Design review of a nanobody against a YdhG-like domain-containing protein

A phenylalanine on a strand of the target, a YdhG-like domain-containing protein, marks this site: both CDR2 and CDR3 of the starting nanobody lean on its ring. All structures and binding changes described here are computed predictions, and none has been measured.

Target sequence: MKELKEKFKTIDEYIRTFPAEVQIELEKMKKTIQEVAPEATEAIRYQMPTFRLNNKNLVHFAAFKNHIGFYPIPSGIEAFKKELSLYKQGKGSVQFPLDKPVPYELVKKIVTFRVAENMKESKSGY

Starting nanobody: QVQLVESGGGLVQAGGSLRLSCAASGRTLDDYAVGWYRQAPGKQRELVAAIIFFGETYYGDFVKGRFTISRGNAKNTVYLQMNSLSVEDTAVYYCAAATYYNGYYGTFYASDIYYWGQGTQVTVSS

Modelled complex:
Amino acid sequence: MKELKEKFKTIDEYIRTFPAEVQIELEKMKKTIQEVAPEATEAIRYQMPTFRLNNKNLVHFAAFKNHIGFYPIPSGIEAFKKELSLYKQGKGSVQFPLDKPVPYELVKKIVTFRVAENMKESKSGY
Amino acid sequence: QVQLVESGGGLVQAGGSLRLSCAASGRTLDDYAVGWYRQAPGKQRELVAAIIFFGETYYGDFVKGRFTISRGNAKNTVYLQMNSLSVEDTAVYYCAAATYYNGYYGTFYASDIYYWGQGTQVTVSS
């Protein structure tokens, strides 16, 4: 049986596959996450740009036709449910429409929460 | 080694409903993006719906809210619920499993599709 392999090796490789205007938003998302999680490392997981911290996935993001998908896992969505109420959501996902400004200040707050949560979980010996 | 088997097709009157199933043998589908395609006689195969990681879904424009793709409780199964069927929906329906769905361009690339089912006939009578 054929093993699954990641299509992309790096976040930059992923970003380059899109039109220039989408690349700008993806670069902003990447930089926003790096600013508040400087110890996080880049990866590709589930074929999406991923930041990892303490050997665990921290957040993911991806480009879609009409939105940027942001995936801070279910706890990140639940913690910011009120602030995210204007956006279409899933259990661990939120959609930021591309025809409106992406709320990067809110992204910073969510990632900051995820970093703190990740740090507590690292003490469990995983 | 993985085989995809579609079921649930058949003859239905216009306005009726059918639920198609796609079941994998030998592997779960939760690591794949899964799409439903259809092909009417003399026409090109076209994407009907896709479901990706974290349960995000996509539909061809012609669907117009009538169909719903979902993953089953069993990790080897994907469904397509088809409502308000019309004669224009008559086609052979195929499921496909892929490593990557490009959500920006709304497509699977051929090189990313690893498995196809053999198809199930849907016939809608007036």

Numbering runs sequentially along each chain, without an antibody scheme. The phenylalanine is target F64, initially touched by binder I52, E56, Y58 and Y104. CDR2 also covers target Y46, M48, H60 and Y71, while CDR3 reaches target F18, P19 and V22 and the loop carrying K7 and F8.

With N102R+Y105I+Y115W applied, predicted binding to the target is reduced. These CDR3 positions only graze the target beforehand: N102 at F18, Y105 at T17, F18 and P19, and Y115 at K2. The mutant has no reliable pose, and such light contacts do not explain the loss.

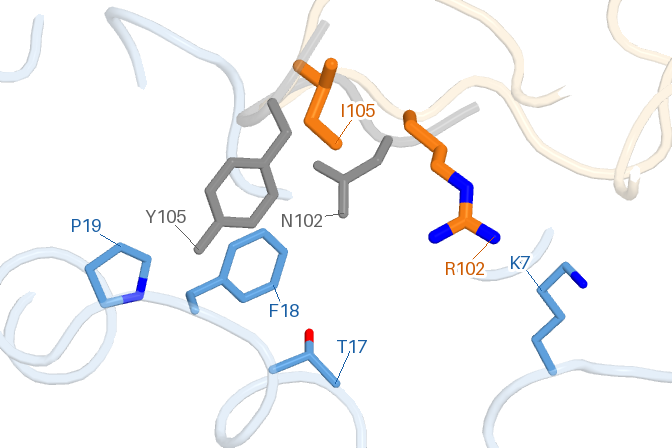
Y105I and N102R are shown near target K7, T17, F18 and P19, with old side chains gray, new ones orange and target residues blue. Only one of the repeated predictions is pictured each time, with dashes for its possible hydrogen bonds; the description keeps to bonds found in a majority of the models.

Checked in silico, G103E+Y104D looks like a large downgrade. Binder G103 makes a backbone-to-backbone hydrogen bond with target K65, and binder Y104 lies against target F18, P19, V22, F64 and K65. The mutant cannot be placed with confidence, plausibly because this largely nonpolar patch loses an aromatic partner and faces carboxylates that are costly to bury.

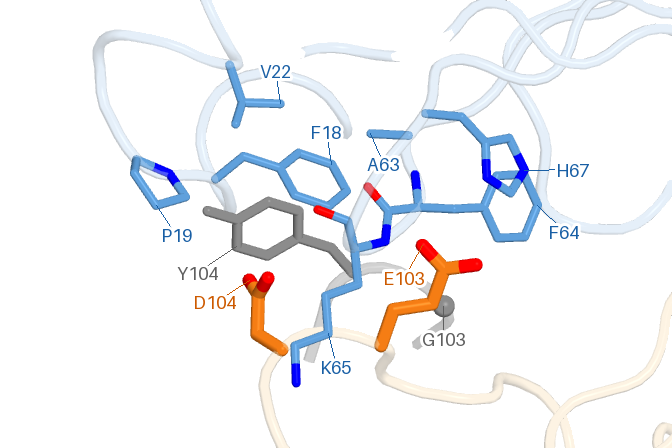
Y104D and G103E are laid onto the earlier pose beside target F18, P19, V22, F64 and K65.

Carrying F54I+E56L+Y105N, the nanobody is predicted to bind worse than the running best, still the starting design. In CDR2, F54 rests on target Y46, M48, H60 and Y71, and E56 hydrogen-bonds to target H67, Y71 and Q95. A leucine side chain cannot make those bonds, which may contribute, but no dependable pose emerges to separate the replacements.

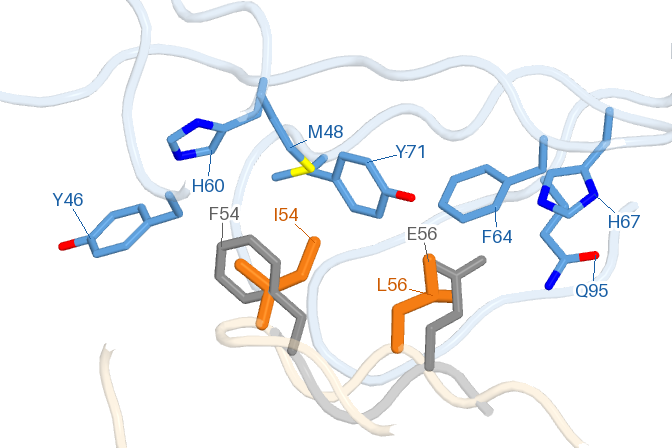
E56L and F54I appear among target Y46, M48, H60, H67, Y71 and Q95.

With F53Y+F54L applied, modelled binding is enhanced, and this mutant becomes the running best. Binder Y53 stays on target Y46, while L54 keeps target Y46, M48 and Y71 but gives up H60. This hydrophobic surface apparently does not require a ring at position 54, although either replacement could supply the gain.

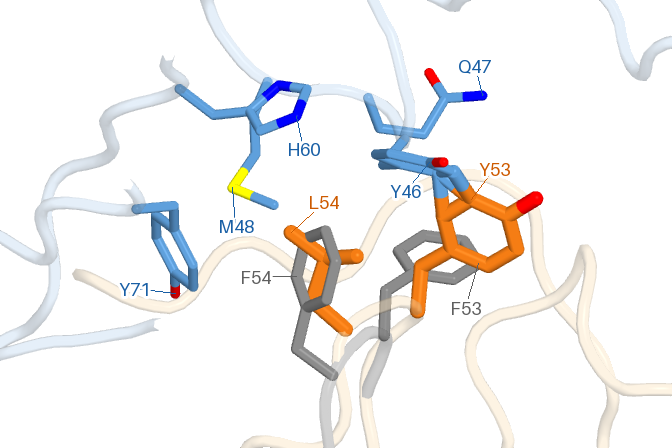
F54L and F53Y are shown with target Y46, Q47, M48, H60 and Y71.

In silico, D31Y+T99F+D112H looks like a severe downgrade. Beforehand, D31 in CDR1 touches target L4, T99 in CDR3 skims target K5 and Q47, and D112 forms a salt bridge with target K7. The mutant's placement is uncertain. Removing acids near this lysine-rich loop is a possible cause, as is the added bulk.

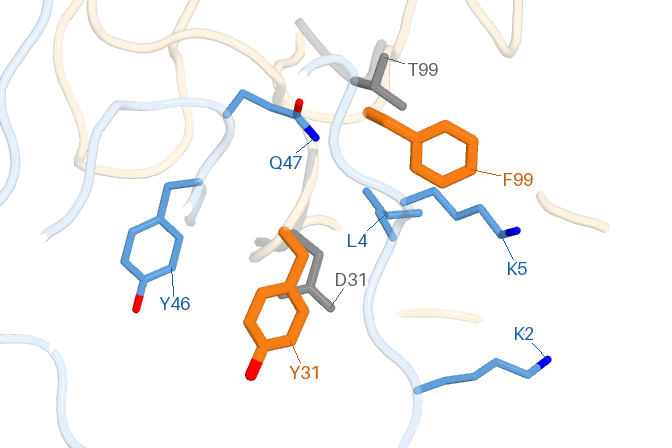
D31Y and T99F are overlaid on the earlier pose near target K2, L4, K5, Y46 and Q47.

Carrying I52L+G103A, the binder is expected to bind worse than the running best. A103 keeps the backbone bond to target K65 and adds contact with F64. However, L52 loses the hold that isoleucine has on that ring, and binder L54 leaves target M48. The contacts suggest that the branching of I52 matters to how CDR2 sits.

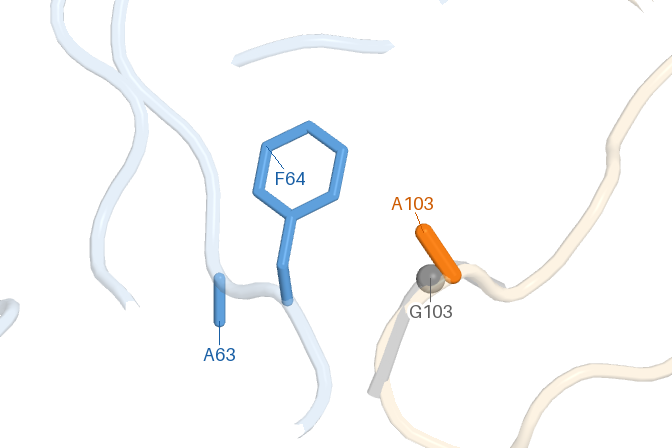
G103A is shown beside target A63 and F64.

With L54F+Y104W+D112N applied, predicted binding is sharply reduced, and no trustworthy pose remains. Position 54 merely regains its starting residue, so suspicion falls more on CDR3. Tryptophan may not fit where Y104 meets target F18, P19 and V22, and neutral asparagine cannot keep the salt bridge to target K7.

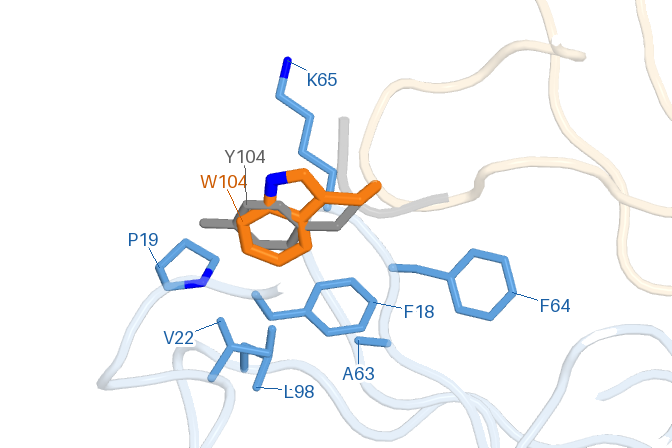
Y104W appears among target F18, P19, V22, F64 and K65.

Checked computationally, Y53F+G103N looks like a major downgrade. F53 keeps target Y46 and adds Q47, and binder Y104 gains target A63. N103 touches target F64 but loses the backbone bond to K65, while binder I52 and L54 part from target F64 and M48, respectively. The larger polar side chain at 103 may unsettle both loops.

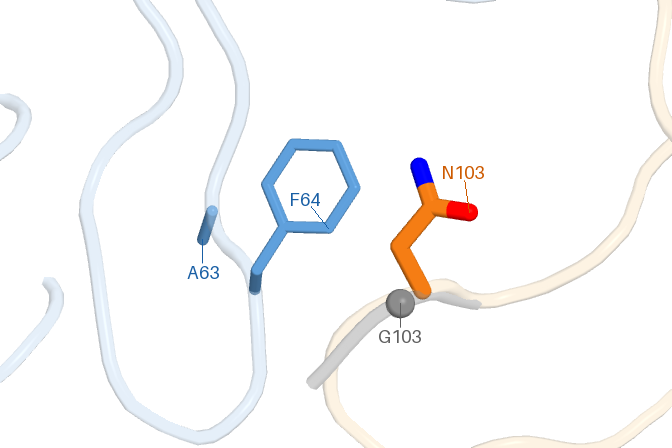
G103N is shown next to target A63 and F64.

Carrying Y58D+G103A+Y114L, the nanobody is predicted to bind better than the running best and takes its place. The new methyl of A103 comes with packing against target F64, and the K65 backbone bond survives. Position 58 by now has no stable contact with either side chain, and L114 brushes target K2 and L4 where Y114 has let go. Alanine offers the clearest explanation, which would implicate I52L in the earlier loss, but no mutant isolates it.

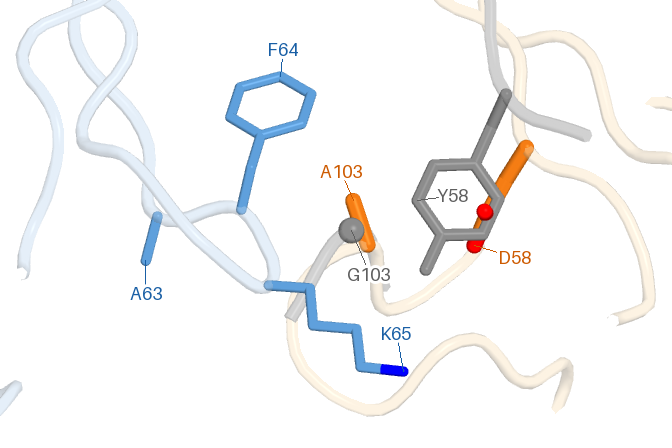
G103A and Y58D appear with target A63, F64 and K65.

With E56D+T99I+Y101F applied, computed binding is enhanced, and all of these replacements carry forward. Like the glutamate before it, D56 lies against target F64 and Y71 and hydrogen-bonds to Y71. Position 99 trades contact with target L4 and a backbone bond to Q47 for packing against K7, while position 101 stays uninvolved. A shorter, less flexible acid or isoleucine against the lysine's aliphatic stem could help, though the contacts do not settle which.

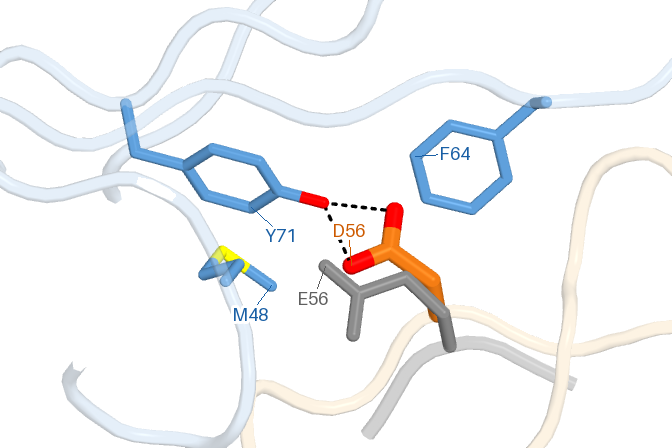
E56D is shown with target M48, F64 and Y71.

Modelled in silico, L54W+A103F looks like a large downgrade. W54 keeps the leucine's partners and adds target H60, and F103 retains target F64 and the K65 bond. The losses lie elsewhere: binder I52, Y53 and Y104 leave target F64, Q47 and A63, respectively. The bulky rings may prop their neighbours off the surface.

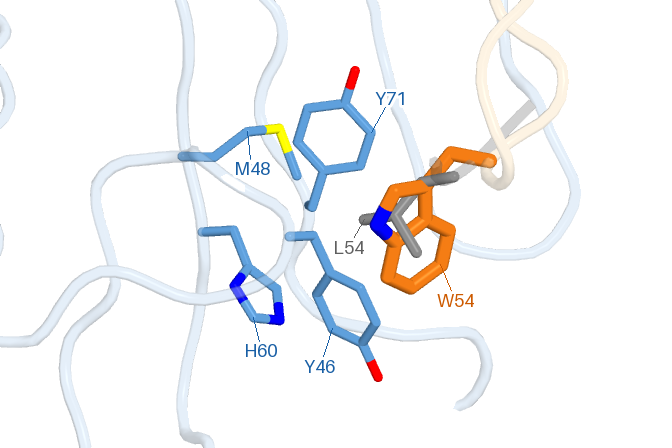
L54W appears among target Y46, M48, H60 and Y71.

Carrying Y32P+D56E+L114R, the binder has weaker predicted binding than the running best. P32 in CDR1 picks up faint contact with target L4 and Q47, E56 keeps the aspartate's partners, and position 114 moves from target K2 to L4. Binder I99 and Y100 gain contact with target Q47, but I52 loses F64. That loss, a backbone constrained by proline, or arginine near the target's lysines could each be responsible.

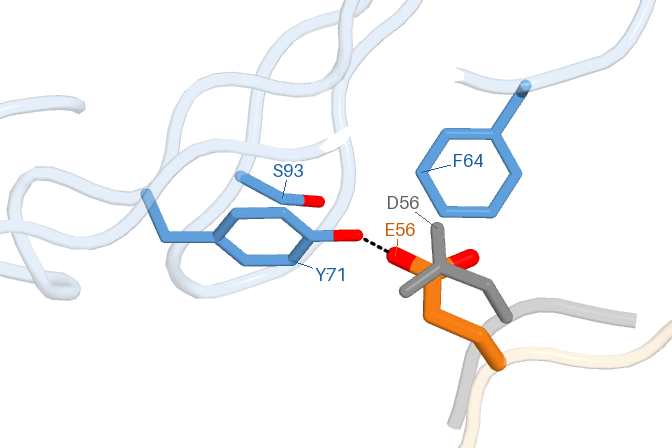
D56E is shown beside target F64, Y71 and S93.

With Y100L+Y104W applied, binding is expected to be greatly reduced. In the running best, Y100 covers target K7 and F8, and Y104 spans target F18, P19, V22 and A63 through K65. The mutant finds no convincing pose, perhaps because it removes one ring and enlarges the other where CDR3 fits closely.

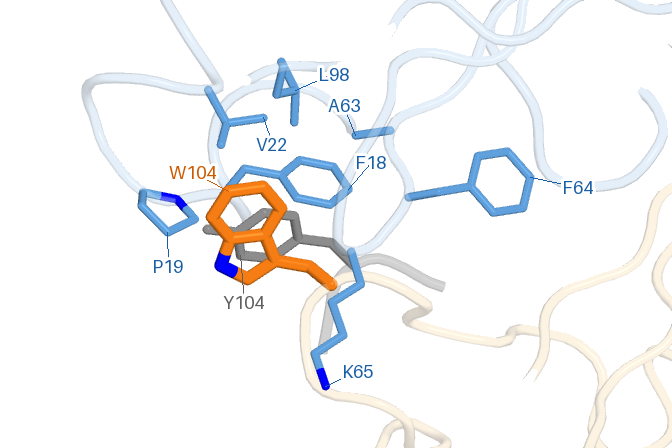
Y104W is drawn with target F18, P19, V22, A63, F64 and K65.

Checked in silico, Y32W+D56S+L114V looks like a steep downgrade. W32, like the tyrosine, makes no lasting contact, V114 loses target K2, and S56 still touches target F64 and hydrogen-bonds to Y71. The pose shifts, bringing binder D58, D61 and Y100 to target F64, N66 and K5, respectively. These gains apparently fail to repay the packing that binder L54, Y100 and D112 lose on target Y71, F8 and K7.

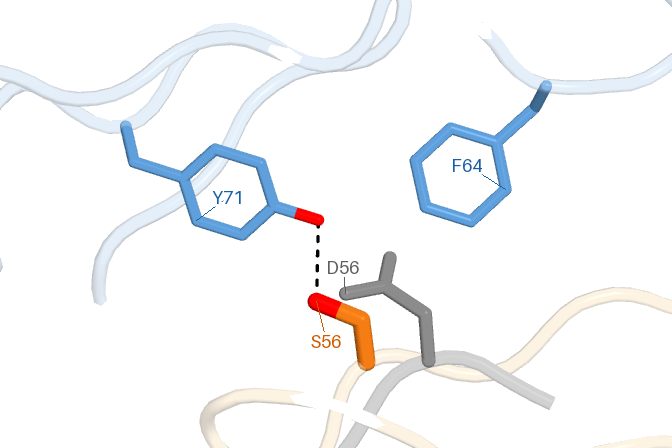
D56S appears beside target F64 and Y71.

Carrying R27H+L54M+Y100F, the nanobody is modelled as binding worse than the running best. H27 in CDR1 loses the arginine's salt bridge to target E3, and binder Y53 slips off target Q47. M54 keeps the leucine's partners, and F100 adds target Y14 to K7 and F8. With packing largely preserved, the missing charge pair is a reasonable suspect.

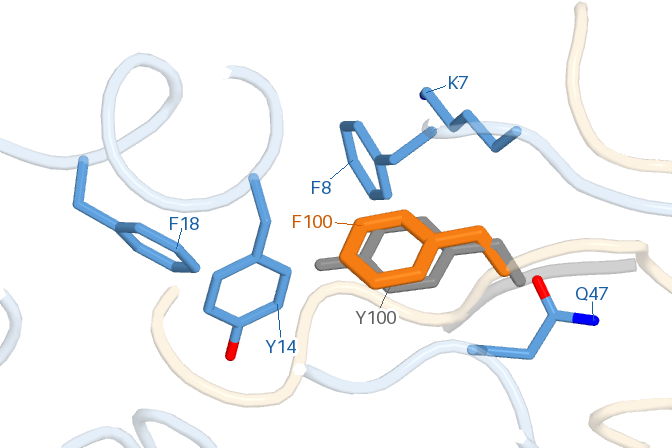
Y100F is shown among target K7, F8, Y14, F18 and Q47.

With L54Y+I99N+Y104A applied, predicted binding falls a long way, and the pose becomes unreliable. Alanine cannot fill the space Y104 occupies between target F18, V22 and F64. Position 54 also grows beside target M48 and position 99 turns polar beside target K7, so the blame may be shared.

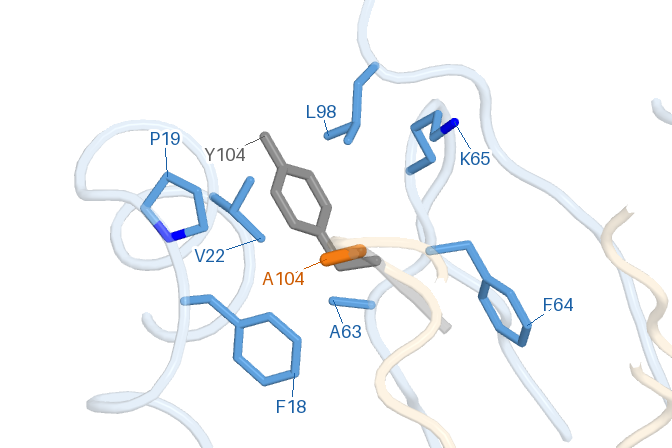
Y104A appears with target F18, P19, V22, F64 and K65.

The best design overall carries F53Y+F54L+E56D+Y58D+T99I+Y101F+G103A+Y114L. It is predicted to bind far better than the start, and its interface is modelled with confidence.

Final nanobody: QVQLVESGGGLVQAGGSLRLSCAASGRTLDDYAVGWYRQAPGKQRELVAAIIYLGDTDYGDFVKGRFTISRGNAKNTVYLQMNSLSVEDTAVYYCAAAIYFNAYYGTFYASDILYWGQGTQVTVSS

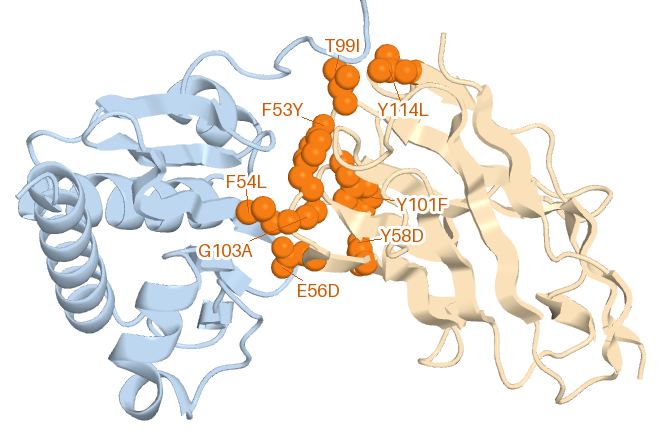
The whole final complex shows the target in pale blue, the binder in pale orange and side chains that differ from the start as orange spheres.

Because every mutant combines replacements, the preferences at single positions are inferences. The predictions favor a binder that surrounds target F64, with isoleucine at 52, a small alanine at 103 that preserves the backbone bond to K65, and tyrosine at 104 reaching F18, P19 and V22. In CDR2 they favor an aromatic residue at 53 on target Y46, a medium-sized leucine at 54 on Y46, M48 and Y71, and a short acid at 56 bonded to Y71. Along the target's N-terminal loop, they favor binder R27 and D112 paired with target E3 and K7, supported by packing from binder I99, Y100 and L114. They argue against replacing Y104 with an acid, alanine or tryptophan, adding bulk at 54 or going beyond alanine at 103, removing either salt bridge, and accepting new contacts that cost binder I52 its place on target F64.